How can an antibody grip a surface that mixes opposite charges with small nonpolar patches? This site on a site-specific integrase from Streptomyces poses that problem: its helices and loops set glutamates, arginines and lysines beside alanine, valine and aromatic side chains.

Target sequence: MPSRSWTLGEWLAYWLEHIVKPEREHNTYVKYESKVRLYLVPHLGKKSLVKLTPAQIRTFMAALRREKVGASARFEVLRVLRNALNRAMREELVTRNVALLVDMPKVSKDRGTAWNAREAIAFLRSVRAHRLYAACVLVPGPRPPAQ

Starting antibody Fv: VH: EVQLVQSGPELKKPGASVKVSCKASGYRVTFYFMNWVRQAPGQGLEWMGWIFMGDGDTTYADDFKGRFVFSLDTSVSTAYLQISSLKAEDTAVYYCERGPYPHNWGQGTLVTVSS VL: DIQVTQSPSSLSASVGDRVTITCITSTDIDKFLNWYQQKPGKVPKLLISGASKLQPGVPSRFSGSGSGTDFTLTISSLQPEDVATYYCLQDYDEPFTFGQGTKVEIK

Co-folded model of the target and the binder:
């Protein structure tokens, strides 16, 4: 297994190409890749993987909020980071997933828009599957446009 | 396959400038730092600093703050080392090198400074 | 800045000999030390990362050990193709620093 010093950008590149791409659906790879390329690498890619701190991740999340990135997107970005760091921990590159020590953004408290019952049920079903890896207490947000 | 291909050798007079290029391919260039390493004739390796290929942010070792400037052009995945006010002691091979996985070095660029 | 002191500066040994090269750092760098081999006229090649992780394609006679401040590269049975200069590099904190190098020759 790799034991050399990694930056987060290097680890995310390896994780995307050698773990996510061969093991997950293409649509999952595309979603993860876009969050990594657009948000994680520009803000955190230079950080040492083993020296990454919860404070640095909180600063990152605050920066996304100041840039007007929506709460659902910020939630997804932190979830992607948590997934990548869980794998780094299983690969013994880090001893702890520091992204788990940062609170998830609250998704629907700032919206004022109600979901219909079907949208709320669909979100809760997806969150239930996600809960096997992380706690999620967010109220459902708007659905993406129909495809 | 990761490749780092550097520009060819340079012969310069003291006081001139030189710009060495390092073209990267075969990986997500903007996710990585590019290191620059100097080796004077018969001497050891010196880490000069690095540039983050995603945003151009640089760190220089103390001996290389001033006349040495790293830059990049992401449209062609190329890092640059510019040395101004060249001195005889700048005569060296200059390497670009990419991070630990997968590990790769450029072939080196000899810069010779003589009157 | 983290100082890295590499010793010896050169050595001469016979084929089959066990060779050890040492790097000592001025501060605790955990395991963030790499070993490179540079054969004459060639670019450097990474042998060992993270103090002890042998890179793919590197012969098993090479090994690395240590953590904290004291690090060792060992060649268990020196071969003619091992004639090279060896460098350690700390990549714990910027500026990263190479050891001065150890030139290994065959008697």

All structures and outcomes here are computed predictions, not measurements. HC and LC mark the antibody's heavy and light chains, and numbering is sequential along each chain. Each design is made from, and compared with, the best so far, called the parent sequence.

What happens on changing HC tyrosine 32 to proline? The substitution is expected to hurt badly. Tyr32, in CDR-H1, rests against target Glu10 and Ala13, and with proline the model finds no reliable binding arrangement. Proline removes the aromatic ring and may also distort the loop.

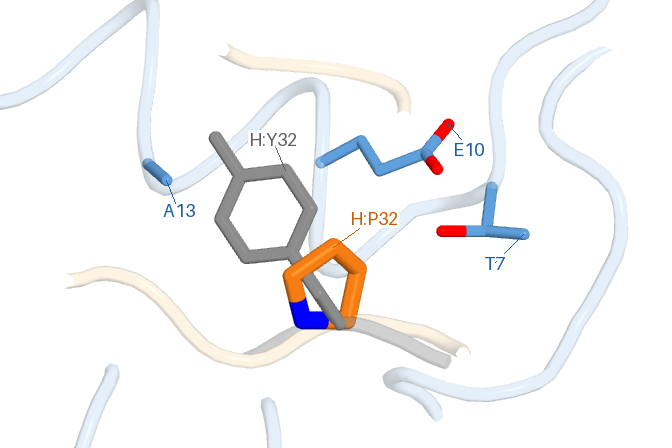
HC tyrosine 32 to proline is overlaid on the parent's pose, with the old side chain gray, the new one orange, and target Thr7, Glu10 and Ala13 blue. Each close-up shows one of several predicted models, with close polar atoms joined by dashes; some don't hold up in repeat predictions, and the text doesn't count them.

How does the neighboring substitution, HC phenylalanine 31 to tyrosine, fare? This design is expected to be a weaker binder. Phe31 lies against target Ala13, Val36, Arg37 and Val41. Tyrosine loses Arg37, and HC Arg28 stops packing against target Glu33. Gains, including a backbone hydrogen bond to target Glu10, apparently do not compensate.

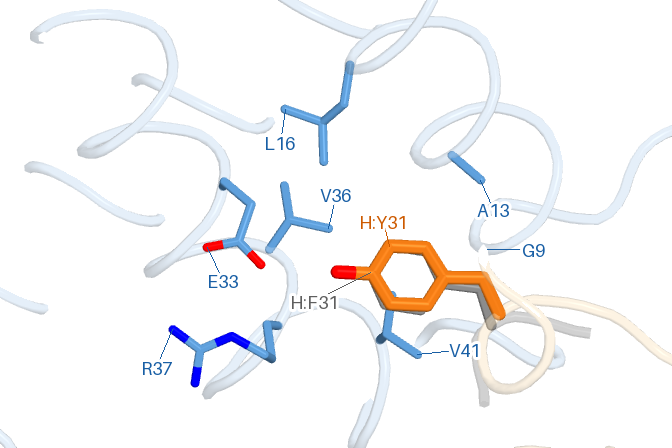
HC phenylalanine 31 to tyrosine appears beside target Ala13, Val36, Arg37 and Val41.

What about HC phenylalanine 31 to isoleucine? By the model, binding becomes far less likely, and no dependable complex emerges. A shorter, branched side chain may fail to cover the helical patch that the ring spans.

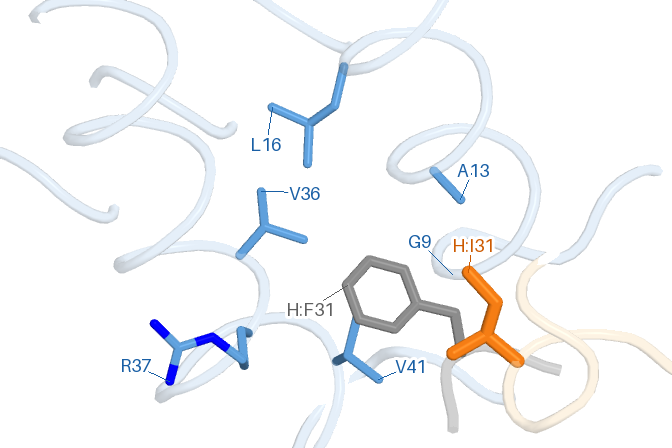
HC phenylalanine 31 to isoleucine is shown with target Ala13, Val36, Arg37 and Val41.

What follows from combining HC tyrosine 32 to valine, HC glycine 99 to serine, LC asparagine 34 to threonine and LC aspartate 91 to glutamate? A much weaker binder is expected. The substitutions disturb the packing of HC Tyr32, the salt bridge from LC Asp91 to target Arg4, and two residues that graze that arginine. The antibody cannot be placed with confidence, and no single substitution can be blamed.

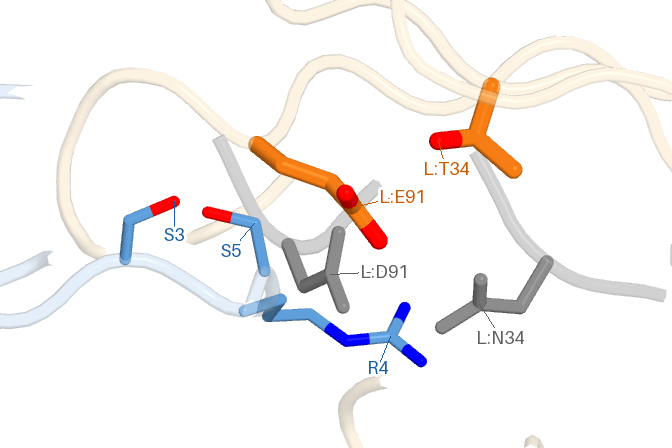
LC aspartate 91 to glutamate and asparagine 34 to threonine appear with target Ser3, Arg4 and Ser5.

In CDR-H3, what does HC proline 100 to histidine do? The modelled interface deteriorates. Proline touches target Arg4 and Glu10, whereas histidine keeps only Glu10. Its larger, polar ring may fit this spot poorly.

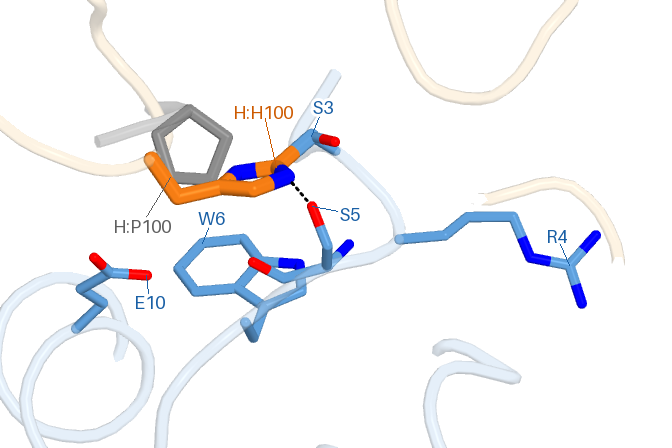
HC proline 100 to histidine is drawn with target Arg4, Trp6 and Glu10.

And LC asparagine 34 to tyrosine, in CDR-L1? It is expected to hurt. Asparagine only grazes target Arg4, while tyrosine presses against target Ser3 and Arg4 and hydrogen bonds to the latter's backbone. These added contacts do not explain the decline.

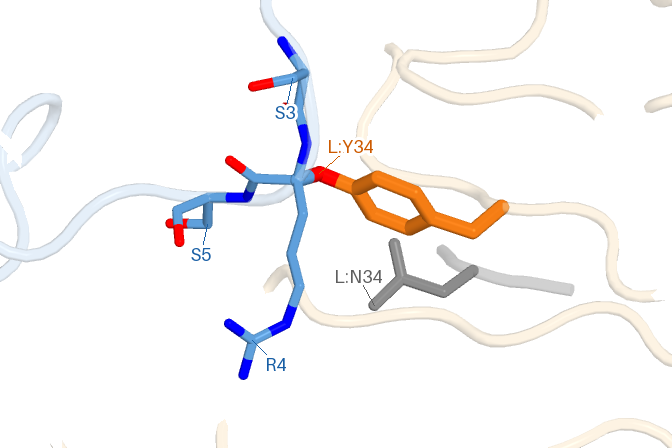
LC asparagine 34 to tyrosine appears beside target Ser3, Arg4 and Ser5.

How does HC phenylalanine 31 to methionine compare with the parent sequence? It is expected to be a far weaker binder. Methionine keeps target Ala13, Val36 and Val41 but loses Arg37. Tyrosine does likewise at less cost, which suggests that a flat, rigid ring matters here.

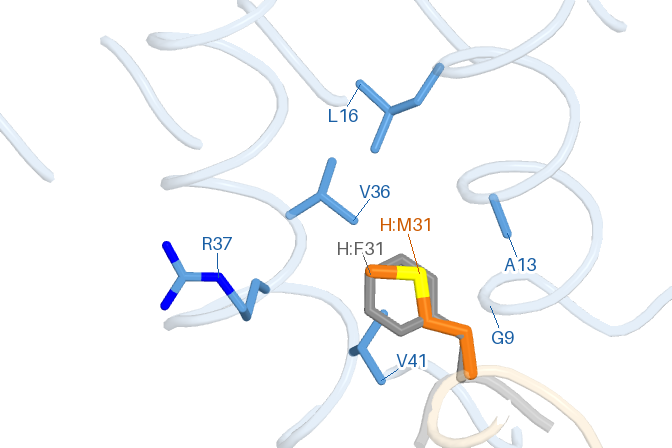
HC phenylalanine 31 to methionine is shown among target Ala13, Val36, Arg37 and Val41.

What if HC tyrosine 32 to glutamate, HC aspartate 55 to asparagine, HC tyrosine 101 to phenylalanine and LC glycine 50 to leucine come together? They are expected to hurt greatly, leaving no trustworthy pose. In the parent, HC Tyr32 meets target Glu10, HC Asp55 pairs with target Lys46, HC Tyr101 lies against target Trp6 and Tyr14, and LC Gly50 skims target Ser3 and Arg4. Charge repulsion, a lost salt bridge and crowding are all plausible but cannot be separated.

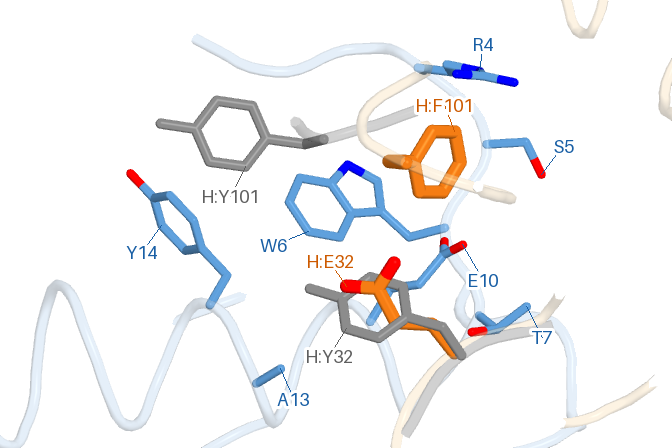
HC tyrosine 101 to phenylalanine and tyrosine 32 to glutamate are overlaid on the parent's pose near target Trp6, Glu10, Ala13 and Tyr14.

What is the effect of HC proline 100 to alanine? Predicted binding is about the same, so the parent sequence stays. Alanine keeps target Glu10 and gives up Arg4, but HC His103 now touches that arginine, perhaps making up the difference.

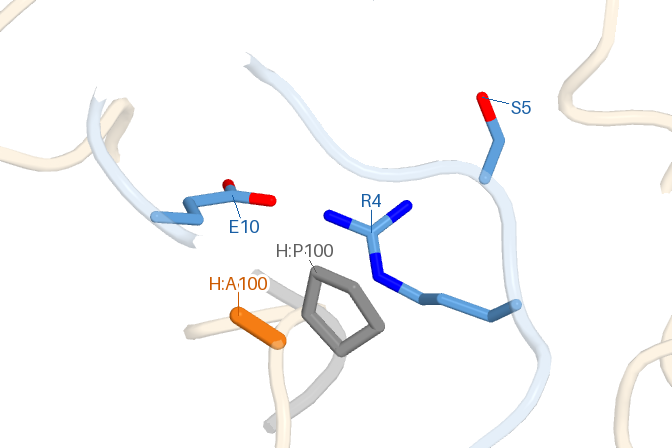
HC proline 100 to alanine appears with target Arg4, Ser5 and Glu10.

At the base of CDR-H3, how does HC glutamate 97 to proline fare? The design is far less likely to bind, by the model, and its placement is uncertain. Glu97 has no lasting target contact, so the effect is presumably indirect, perhaps through the loop's shape.

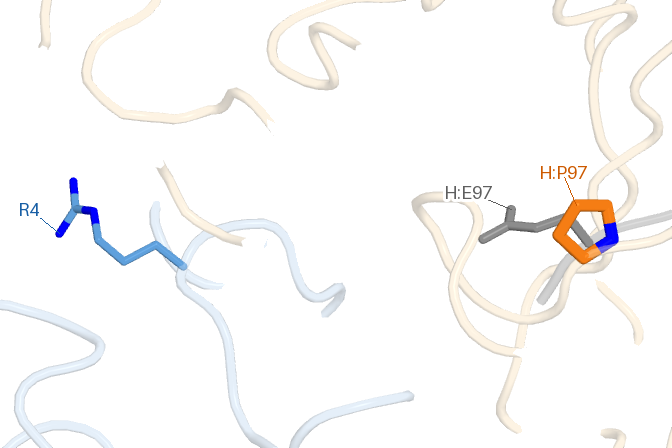
HC glutamate 97 to proline is drawn with target Arg4.

In CDR-H2, what comes of HC aspartate 55 to serine? A much weaker binder is expected, with no convincing complex. Asp55 forms a salt bridge with target Lys46, and neutral serine probably cannot replace that attraction.

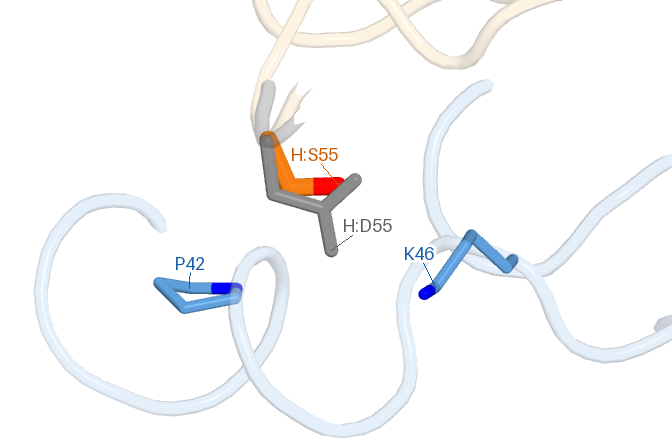
HC aspartate 55 to serine is overlaid on the parent's pose beside target Pro42 and Lys46.

What about HC phenylalanine 52 to arginine, in the same loop? It is expected to hurt severely. Phe52 covers target Val41, Gly45 and Lys46, while the arginine design has no reliable pose. Placing a positive charge beside that lysine, and losing the ring's packing, is a likely cause.

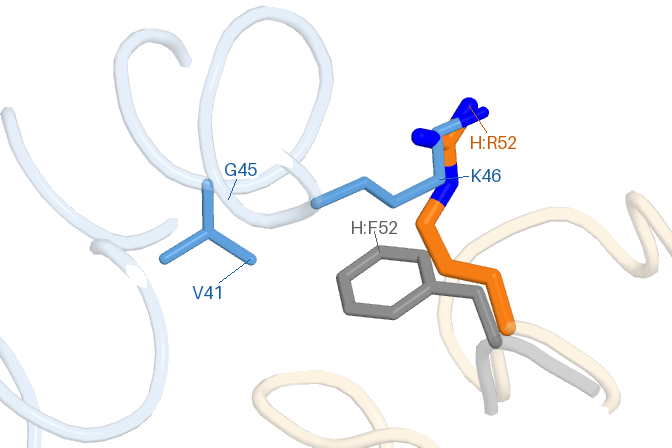
HC phenylalanine 52 to arginine is overlaid on the parent's pose near target Val41, Gly45 and Lys46.

What does HC glycine 99 to proline do in CDR-H3? The modelled interface improves, and this design becomes the parent sequence. Glycine only brushes target Arg4 and Glu10, whereas proline settles against Arg4. Its ring adds nonpolar surface and may steady the loop.

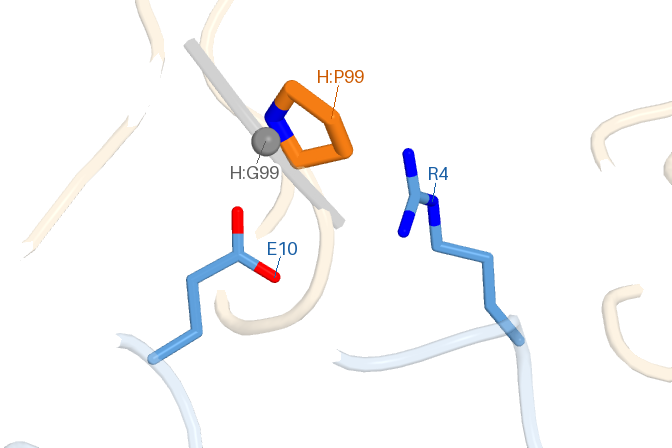
HC glycine 99 to proline appears with target Arg4 and Glu10.

With HC Pro99 in place, how does HC proline 100 to alanine fare? This time it is expected to hurt badly. Pro100 now touches target Arg4, Trp6 and Glu10, and alanine keeps only Glu10. HC Tyr101 also loses target Trp6, though HC Pro99 gains a backbone hydrogen bond to Arg4. A substitution's effect evidently depends on its neighbors.

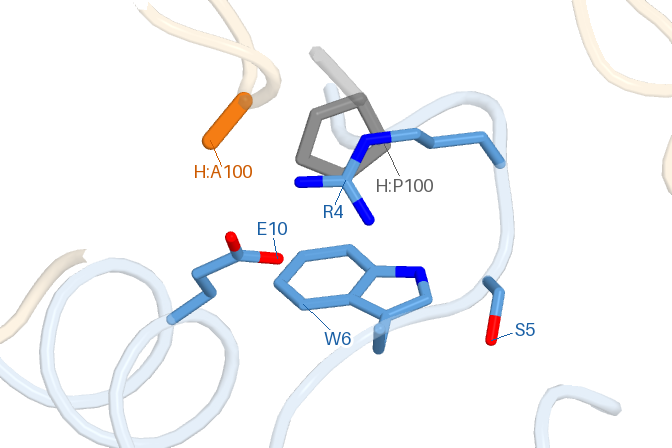
HC proline 100 to alanine is shown with target Arg4, Trp6 and Glu10.

What results from four HC substitutions together: phenylalanine 31 to tyrosine, phenylalanine 33 to isoleucine, methionine 34 to leucine and proline 100 to glycine? The design is expected to be a stronger binder, and all four enter the parent sequence. Tyr31 trades target Arg37 for Gly9 and Leu16. Ile33 keeps target Thr7 but releases Lys46, which HC Trp50 now touches. Position 34 makes no steady contact either way. Gly100 only skims target Trp6 and Glu10, and both it and HC Pro99 lack the earlier packing against target Arg4. No substitution can be credited alone, and since Tyr31 by itself is unfavorable in the starting design, context probably matters.

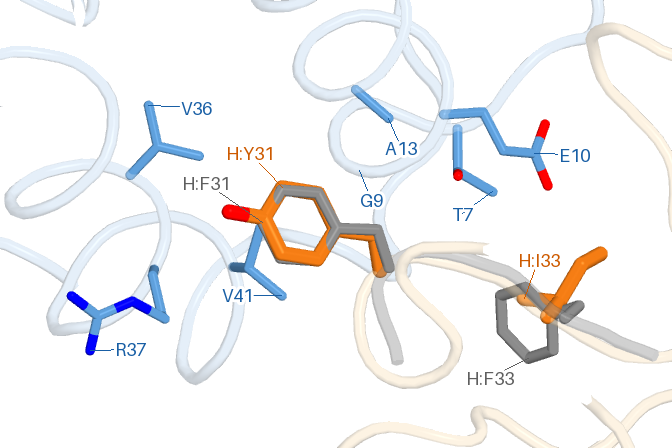
HC phenylalanine 31 to tyrosine and phenylalanine 33 to isoleucine appear with target Thr7, Gly9, Ala13, Val36 and Val41.

How does HC aspartate 57 to leucine, in CDR-H2, turn out? By the model, binding is far less likely. Asp57 both lies against target Lys46 and pairs with its charge, and with leucine no dependable complex is found. As at HC position 55, the negative charge appears important.

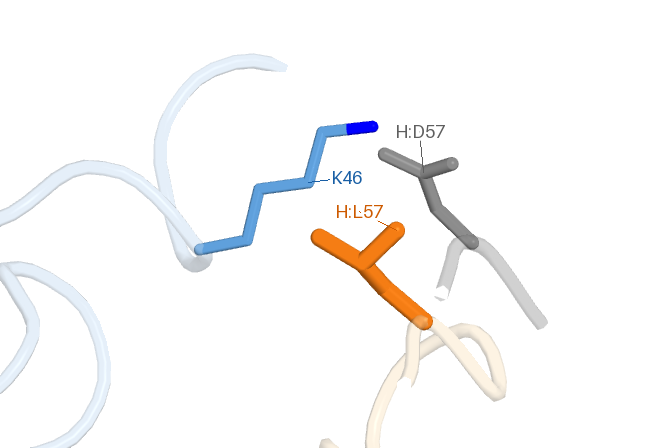
HC aspartate 57 to leucine is drawn beside target Lys46.

What happens with LC aspartate 30 to glutamate, in CDR-L1? It is expected to help and is carried forward. Both residues form a salt bridge with target Arg4, so the contacts alone do not explain the gain. The extra methylene may let the charges meet more comfortably.

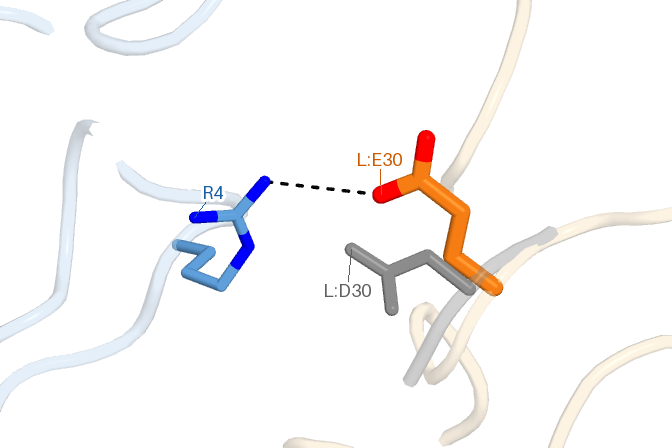
LC aspartate 30 to glutamate appears beside target Arg4.

This design is the best overall, with a confidently modelled interface, and is expected to be a much stronger binder than the start. It carries HC Tyr31, Ile33, Leu34, Pro99 and Gly100, together with LC Glu30.

Final sequence: VH: EVQLVQSGPELKKPGASVKVSCKASGYRVTYYILNWVRQAPGQGLEWMGWIFMGDGDTTYADDFKGRFVFSLDTSVSTAYLQISSLKAEDTAVYYCERPGYPHNWGQGTLVTVSS VL: DIQVTQSPSSLSASVGDRVTITCITSTDIEKFLNWYQQKPGKVPKLLISGASKLQPGVPSRFSGSGSGTDFTLTISSLQPEDVATYYCLQDYDEPFTFGQGTKVEIK

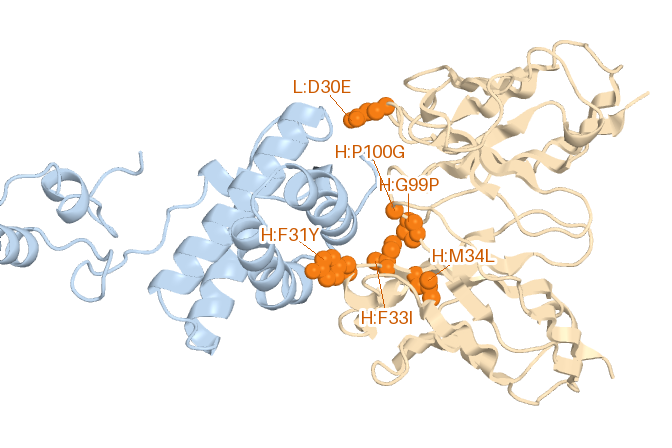
The whole final complex shows the target in pale blue and the antibody in pale orange, with side chains that differ from the start as orange spheres.

For this target, the predictions favor matched charges around aromatic packing. Acidic residues at HC 55 and 57 meet target Lys46, LC Glu30 meets target Arg4, and LC Asp93 meets target Lys51, while HC Arg28 pairs with target Glu17 and Glu33, although those last two antibody positions are untested. Aromatic rings suit HC 31 against target Ala13, Val36 and Val41, HC 32 against target Glu10 and Ala13, and HC 52 against target Gly45 and Lys46. HC Tyr101 adds packing with target Trp6, Tyr14 and His18. Proline is favored at HC 99, which in the final complex rests against target Glu10, while the choice at HC 100 depends on its surroundings.

The predictions disfavor removing negative charge or adding positive charge near target Lys46, nonaromatic residues at HC 31, proline at HC 32 or 97, and a bulky ring at LC 34.